The target is a YdhG-like domain-containing protein from Flavobacteriaceae.

Target sequence: MEHETITNPLYIDVALRRMIKKHLPHLQIRKDDSSGFEAAGTIPTQQGKQKVDGFYFASTVPKPNDCRLYFFPIYTDPSLFENLDPVLRKCLKGKSCFHIKKMDDSLKSSIEAMIDKGISLYKEKGLLTS

Starting antibody Fv, with the heavy chain (HC) and light chain (LC) each numbered sequentially: VH: QVQLQQSGAELMKPGASVKISCKATGYTGGMFIVEWVKQRPGHGLEWIGEILPPYGITNYNEKFKGKATFTADTSSNTAYMQLSSLTSEDSAVYYCARSDVFEDGQMIYWGQGTSVTVSS VL: DIKMTQSPSSMYASLGERVTITCKASQDKEIQLSWFQQKPGKSPKTLIYRTSNLADGVPSRFSGSGSGQDYSLTISSLEYEDMGIYYCLQTKISPETFGSGTKLEIK

A model of the two together, with the target as the first chain:
């Protein structure tokens, strides 16, 4: 049974938010509204010289022609993502922003795997509650 | 608009250390990377490395590890590069440039450059 | 490290001529390539980012293209103000690496 490829940026955004929310309560949600979504870790820590209530993890922002997935672990620890799915890696623009224009089941699985790896990294670093 | 203002020219003796500053003015919020670039006459441009000031995350070109050290003061929107154990090979113009972690522009804004001259 | 081989190292061209400068990556990877112009005594000026995107304030006679290992900067009709040294830079693979530069002079 085949699923339709998602091309509507708002529906891509819903799917991405769901993938990230699977990791509650290990993450906290800082923003979840029509303009965007932001998640962070749950253990108070330092970001640079600022004390924060959780280390930034990921954001989504729907745009007219794509949905942006900002995924901070790929910037902080790029060696862990050297073998990223090639289709997903082509969506990566700049240092940490993925432009998702369409999402089939294969890309969805690749994004889920990438997010899971980011969660494991943050747990190893002591940034998430158990 | 972002503007990057670097500290002035330095005349240094071998073995000394120098600290170059790069101050951002205008819109300075968000997640911007400060890149450092070396230019010697006849050697073109070399990437020294980068710092993400809000997080203190640094990436150094291996060629410059032990030579260059990046720091930042987010309260003043100023990044610094210290060059240690100066030799004549360190005589160059040093640039800072800004990249954004979240946007796809790379080194869109450049400082004016800082000339470092190490006397032989 | 990805080495960027830039060609030519220098060139002369006439006003109004179409000019093409190339950079070749040492590895077959999808990289992000920027192009810069530097005039004597000045800091580099960004012309193109992410292979083909024109930076703000850059004349439309400049364009960039490429994929894989082969990238180019084109000036469709050369003007006097285009004299200088042109550098490419790849940024997606650490360490970031510049091409060796192309000096463009007008006959």
């Amino acid at each position: 049974m085949e699923h339709e490829t998602i091309t509507n940026p708002l529906y891509i955004d819903v799917a991405l938010r769901r993938m990230i929310k699977k990791h509650l309560p290990h993450l906290q949600i800082r923003k979840d509204d029509s303009s965007g979504f932001e998640a962070a870790g749950t253990i108070p820590t330092q970001q640079g010289k600022q004390k924060v209530d959780g280390f930034y993890f990921a954001s989504t922002v729907p745009k007219p022609n794509d949905c942006r997935l900002y995924f901070f672990p790929i910037y902080t620890d790029p060696s862990l993502f050297e073998n990223l799915d090639p289709v997903l890696r082509k969506c990566l623009k700049g240092k940490s922003c993925f432009h998702i224009k369409k999402m089939d089941d294969s890309l969805k699985s690749s994004i889920e795997a990438m997010i899971d790896k980011g969660i494991s990294l943050y747990k190893e670093k002591g940034l998430l509650t158990s | 608009q972002v503007q990057l203002q670097q500290s002035g020219a330095e005349l240094m003796k071998p073995g000394a250390s120098v600290k170059i500053s790069c101050k951002a003015t205008g819109y300075t919020g968000g997640m911007f990377i400060v890149e450092w670039v070396k230019q010697r006459p006849g050697h073109g441009l070399e990437w020294i490395g980068e710092i993400l000031p809000p997080y203190g995350i640094t990436n150094y070109n291996e060629k410059f590890k032990g030579k260059a050290t990046f720091t930042a003061d987010t309260s003043s929107n100023t990044a610094y590069m210290q060059l240690s154990s100066l030799t004549s090979e360190d005589s160059a113009v040093y640039y800072c440039a800004r990249s954004d972690v979240f946007e796809d522009g790379q080194m869109i804004y450049w400082g004016q450059g800082t000339s470092v001259t190490v006397s032989s | 490290d990805i080495k960027m081989t830039q060609s030519p190292s220098s060139m002369y061209a006439s006003l109004g001529e179409r000019v093409t400068i190339t950079c070749k990556a040492s590895q077959d990877k999808e990289i992000q390539l920027s192009w810069f112009q530097q005039k004597p005594g000045k800091s580099p000026k960004t012309l193109i980012y992410r292979t083909s995107n024109l930076a703000d304030g850059v004349p439309s006679r400049f364009s960039g293209s490429g994929s894989g290992q082969d990238y180019s900067l084109t000036i469709s009709s050369l003007e006097y103000e285009d004299m200088g040294i042109y550098y490419c830079l790849q940024t997606k693979i650490s360490p970031e690496t510049f091409g060796s530069g192309t000096k463009l002079e007008i006959k």

All structures and outcomes here were computed by modelling the binding interface, and none was measured.

The first step, LC I93->L in CDR-L3, left predicted binding essentially unchanged. Neither isoleucine nor its isomer leucine kept a steady hold on the target, so the swap had little to act on. Elsewhere, HC E103 picked up a salt bridge to target R68 and a hydrogen bond to target Y70, while HC D104 slipped off target K93. The starting design remained the parent, the best design so far and the basis for the next replacement.

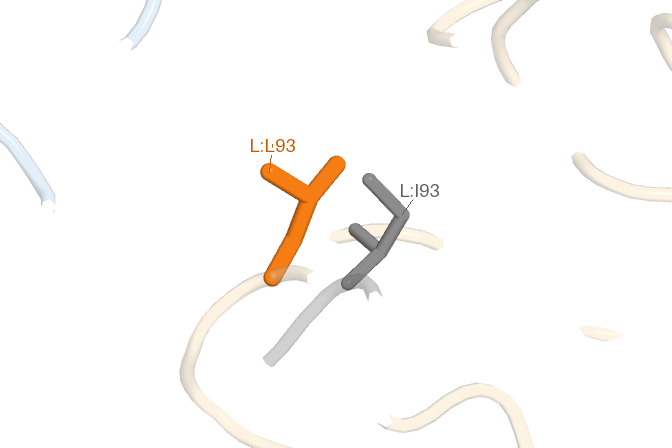
LC I93->L, with the old side chain in gray and the new one in orange; target residues, blue in these close-ups, are too distant to appear here. Dashes in these pictures mark polar contacts in a single prediction; some don't hold up in repeat predictions, and the text doesn't count them.

With HC D104->E in CDR-H3, the design came out behind in the prediction. The aspartate had rested against target K93, whereas the glutamate found no lasting partner. Both carry a negative charge, so the extra methylene was the likely problem, perhaps moving the carboxylate out of a spot that suited it. The replacement was dropped.

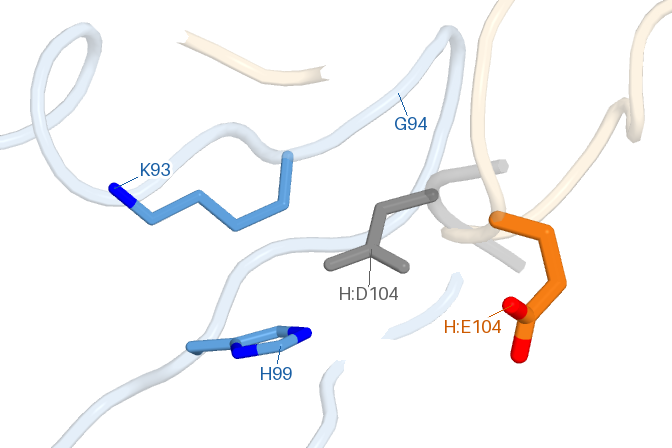
HC D104->E beside target K93, G94 and H99.

HC D104->N, at the same position, was predicted to be tolerated. Asparagine also lost touch with target K93, so that loss alone could not explain the glutamate result. Meanwhile, HC F102 gained a backbone hydrogen bond to target K95, HC E103 engaged target R68 and C97, and LC R50 no longer sat close to the like charge of target K93. These shifts may have compensated, or length may matter more than charge here. With no net gain, the parent kept its aspartate.

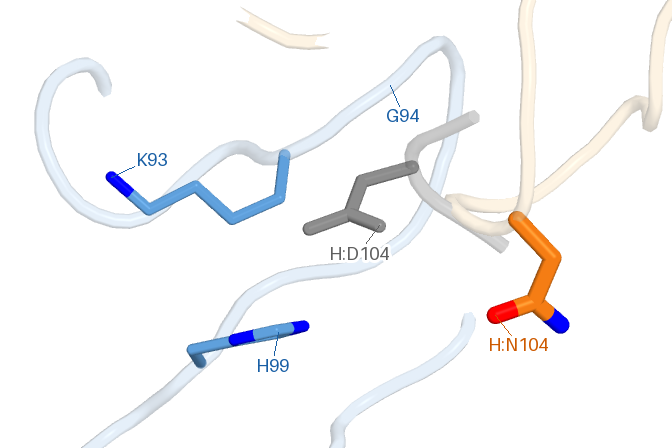
HC D104->N with target K93, G94 and H99.

LC Q32->A in CDR-L1 was expected to give a weaker binder. The glutamine had hydrogen-bonded to the backbone of target G94, and alanine made no stable contact. Glycine leaves its backbone accessible, but using it takes a polar group with enough reach, which a methyl cannot supply. Glutamine stayed.

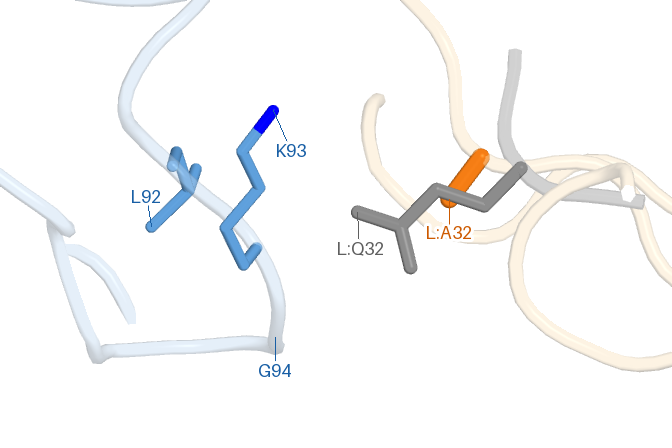
LC Q32->A near target L92, K93 and G94.

Next came LC K92->Y in CDR-L3, and predicted binding improved. The lysine had lain against target R89 and L92 and hydrogen-bonded to the R89 backbone. Tyrosine gave up that bond but kept the packing. A neutral aromatic ring is plausibly a better neighbor for arginine than another positive charge, especially on a stretch of target so rich in basic residues. Further away, HC F102 reached target F72, and new hydrogen bonds joined HC E103 to target Y70 and LC K29 to target N83, although HC D104 left target K93. This design became the parent.

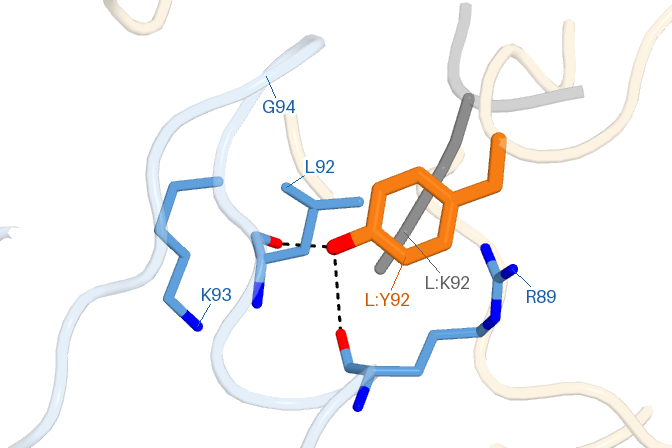
LC K92->Y among target R89, L92, K93 and G94.

The following step combined LC I93->L with LC S94->G, and the pair came out ahead in the prediction. In the parent, LC I93 had only grazed target R89, and LC S94 had brushed target P78 and E82. Now the leucine nestled against target I74, F81, E82 and R89, while the glycine had no steady contact. LC Y92 traded its packing on target L92 for a hydrogen bond to the backbone of target E82.

Glycine's flexibility may have let the loop bring leucine onto this partly hydrophobic patch. However, leucine alone had been neutral in an earlier parent and glycine was never tried alone, so the credit could not be divided. Both were carried forward.

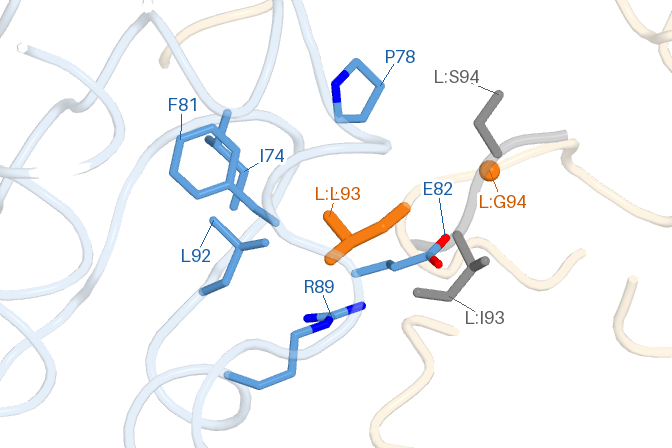
LC I93->L and LC S94->G with target I74, P78, F81, E82, R89 and L92.

HC E35->D in CDR-H1, together with HC E50->D in CDR-H2, was predicted to be severely damaging. Both glutamates had formed salt bridges with target K95, and HC E50 had also hydrogen-bonded to target Y75. The aspartate at 50 preserved its interactions, but the one at 35 lost the lysine. This suggested that the acids around K95 need reach as well as charge, though neither replacement was tested separately. The parent retained both glutamates.

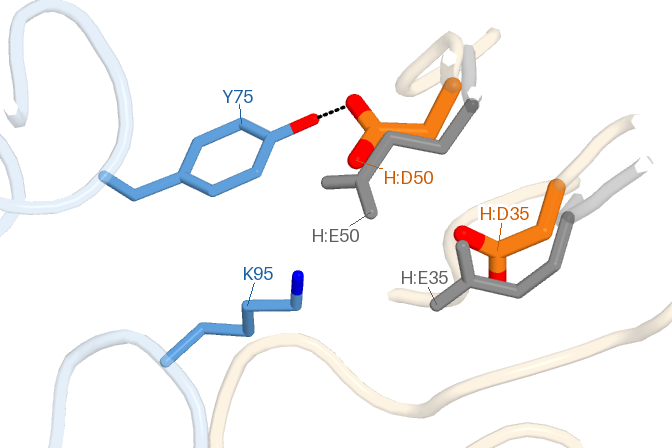
HC E35->D and HC E50->D with target Y75 and K95.

HC D104->E was then tried on this newer parent, and by the model the design was less likely to bind. Aspartate had made only glancing contact with target K93 and G94, and glutamate made none that lasted. The effects spread along CDR-H3: HC V101 lost its packing on target Y75 and a hydrogen bond to target S96, and HC Q106 came off target K95. New bonds from HC V101 to the target K95 backbone and from HC E103 to target R68 apparently did not make up for this. The replacement was discarded.

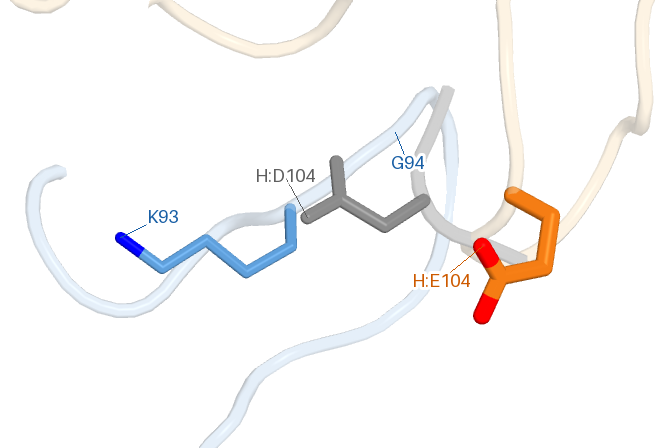
HC D104->E next to target K93 and G94.

Predicted binding was sharply reduced by HC V101->N in CDR-H3. Valine had sat against target Y75 while its backbone hydrogen-bonded to target S96. Asparagine kept none of this, and its neighbor HC F102 also lost target Y56 and Y70. The small, branched hydrophobe probably helped seat the loop against the target's aromatic residues, a job poorly suited to a polar amide. Valine was kept.

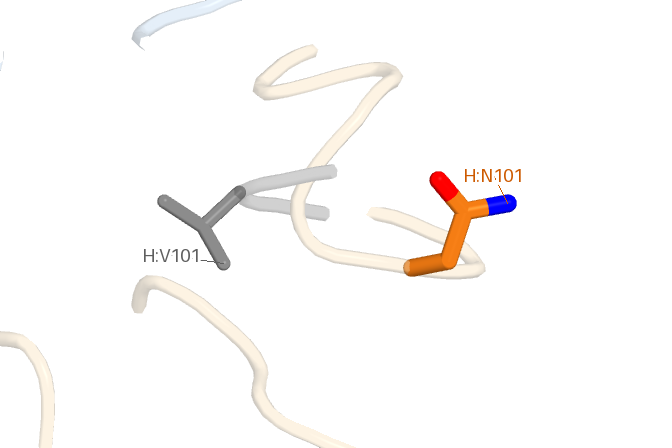
HC V101->N, with the old binder laid onto the new pose and no target residue near enough to be drawn.

HC Y55->F in CDR-H2 was predicted to be advantageous. The tyrosine had packed against target Q47, F55 and F72. It had hydrogen-bonded to Q47 in the starting design, but no longer did so in the parent. Phenylalanine kept that packing, added target Y56 and formed a backbone hydrogen bond with target G48. Shedding an apparently unused hydroxyl may have let the ring settle better among the aromatics. Elsewhere, HC E103 gained target R68 and Y70, and HC V101 lost its backbone-to-backbone bond with target S96. This became the new parent.

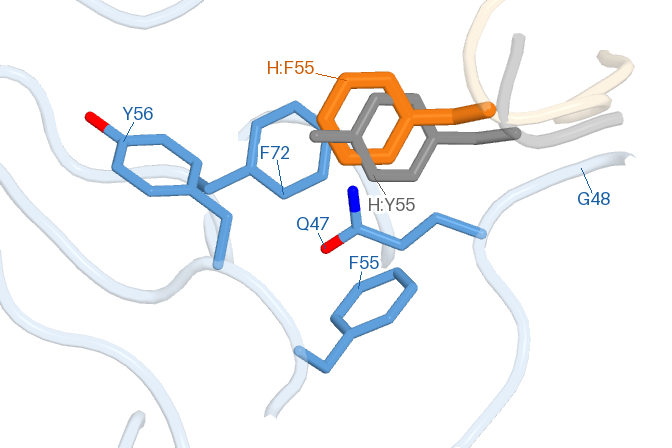
HC Y55->F with target Q47, G48, F55, Y56 and F72.

HC M31->G in CDR-H1 was expected to make a stronger binder. Neither residue touched the target steadily, so direct contacts did not explain the gain. A more flexible loop may have let nearby residues adjust: HC E50 now packed against target Y75, HC V101 reached target F72, and HC D104 hydrogen-bonded to the backbone of target G94. There were losses too, between HC F55 and target F55, HC F102 and target F72, and HC E103 and target R68. The glycine was carried forward.

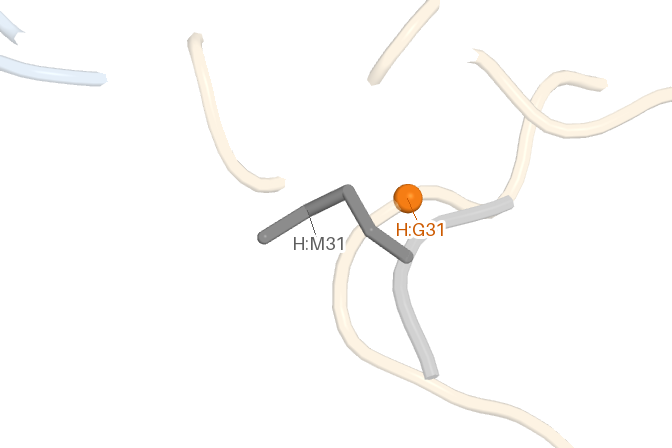
HC M31->G, with no target residue within drawing distance.

On this parent, HC D104->E again fell behind in the prediction. Glutamate managed to stay against target K93 but lacked the aspartate's hydrogen bond to the target G94 backbone, and LC Y92 lost its packing on target E82. The same result in different parents strengthened the inference that this position prefers a shorter side chain. Aspartate remained.

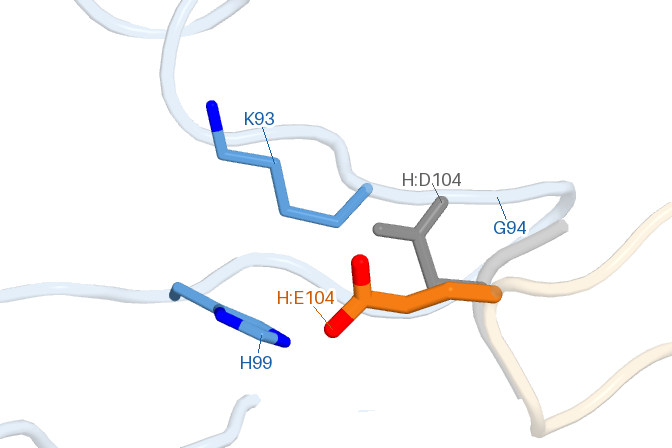
HC D104->E alongside target K93, G94 and H99.

HC F55->Q made the design far less likely to bind, by the model. Glutamine kept the contacts with target Q47 and F72 and the backbone bond to target G48, but lost target Y56. More distantly, HC Q106 left target K95 and LC Y92 stopped packing on target E82. Tyrosine had also lacked the Y56 contact, so the large penalty more likely came from exchanging a broad, flat ring for a flexible polar chain. The parent kept phenylalanine.

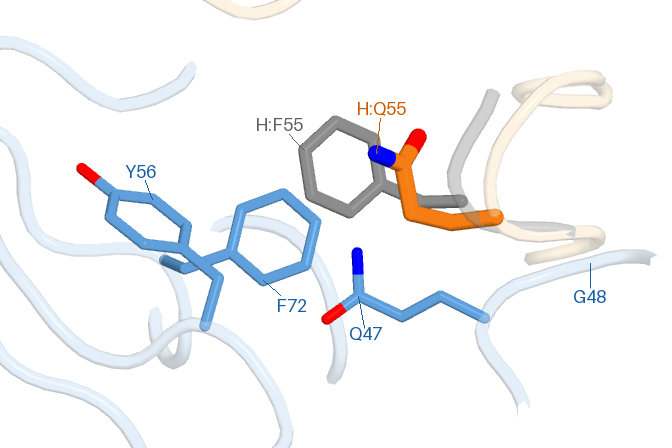
HC F55->Q with target Q47, G48, Y56 and F72.

LC E30->Y in CDR-L1 left the design about level with the parent in the prediction. Glutamate had lain against target P86, R89 and K90. Tyrosine kept R89 and K90, lost P86 and added a hydrogen bond to the backbone of target L92. An acid and an aromatic ring can each sit comfortably beside basic side chains, which may explain the even trade. The replacement was not adopted.

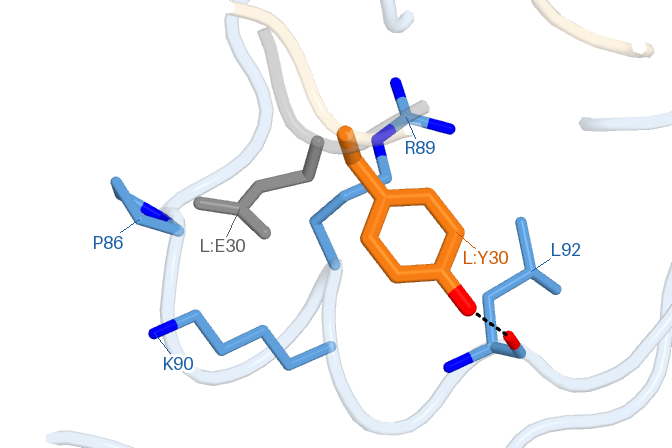
LC E30->Y with target P86, R89, K90 and L92.

The best design overall carried HC M31->G, HC Y55->F, LC K92->Y, LC I93->L and LC S94->G. It came out far ahead of the start in the prediction, with a confidently modelled interface.

Final design: VH: QVQLQQSGAELMKPGASVKISCKATGYTGGGFIVEWVKQRPGHGLEWIGEILPPFGITNYNEKFKGKATFTADTSSNTAYMQLSSLTSEDSAVYYCARSDVFEDGQMIYWGQGTSVTVSS VL: DIKMTQSPSSMYASLGERVTITCKASQDKEIQLSWFQQKPGKSPKTLIYRTSNLADGVPSRFSGSGSGQDYSLTISSLEYEDMGIYYCLQTYLGPETFGSGTKLEIK

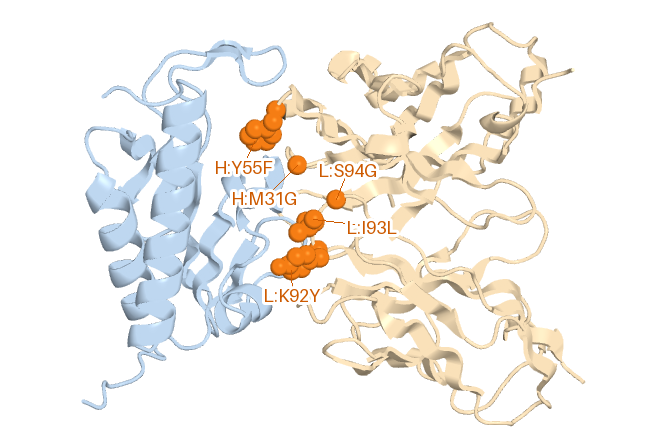
The final complex, with the target in pale blue, the binder in pale orange and the side chains that differ from the start as orange spheres.

Against this target, the predictions favor a binder that surrounds target K95 with acids and covers the nearby aromatic residues with hydrophobic side chains. Glutamates at HC 35, HC 50 and LC 96 held the lysine. Target Y56, Y70, F72 and Y75 were covered by phenylalanines at HC 55 and 102, valine at HC 101, and HC I33, L52 and I57, though among these only 55 and 101 were varied.

Around target G94, the predictions favor glutamine at LC 32 and a short polar residue at HC 104. Near target E82 and R89, they favor tyrosine over lysine at LC 92, followed by the leucine and glycine pair at LC 93 and 94. Glycine is also preferred to methionine at HC 31, while LC 30 accepts glutamate or tyrosine. The changes to avoid, by the model, are shortening both HC glutamates at target K95, putting polar amides at HC 55 or 101, trimming LC 32 to alanine and lengthening HC 104 to glutamate.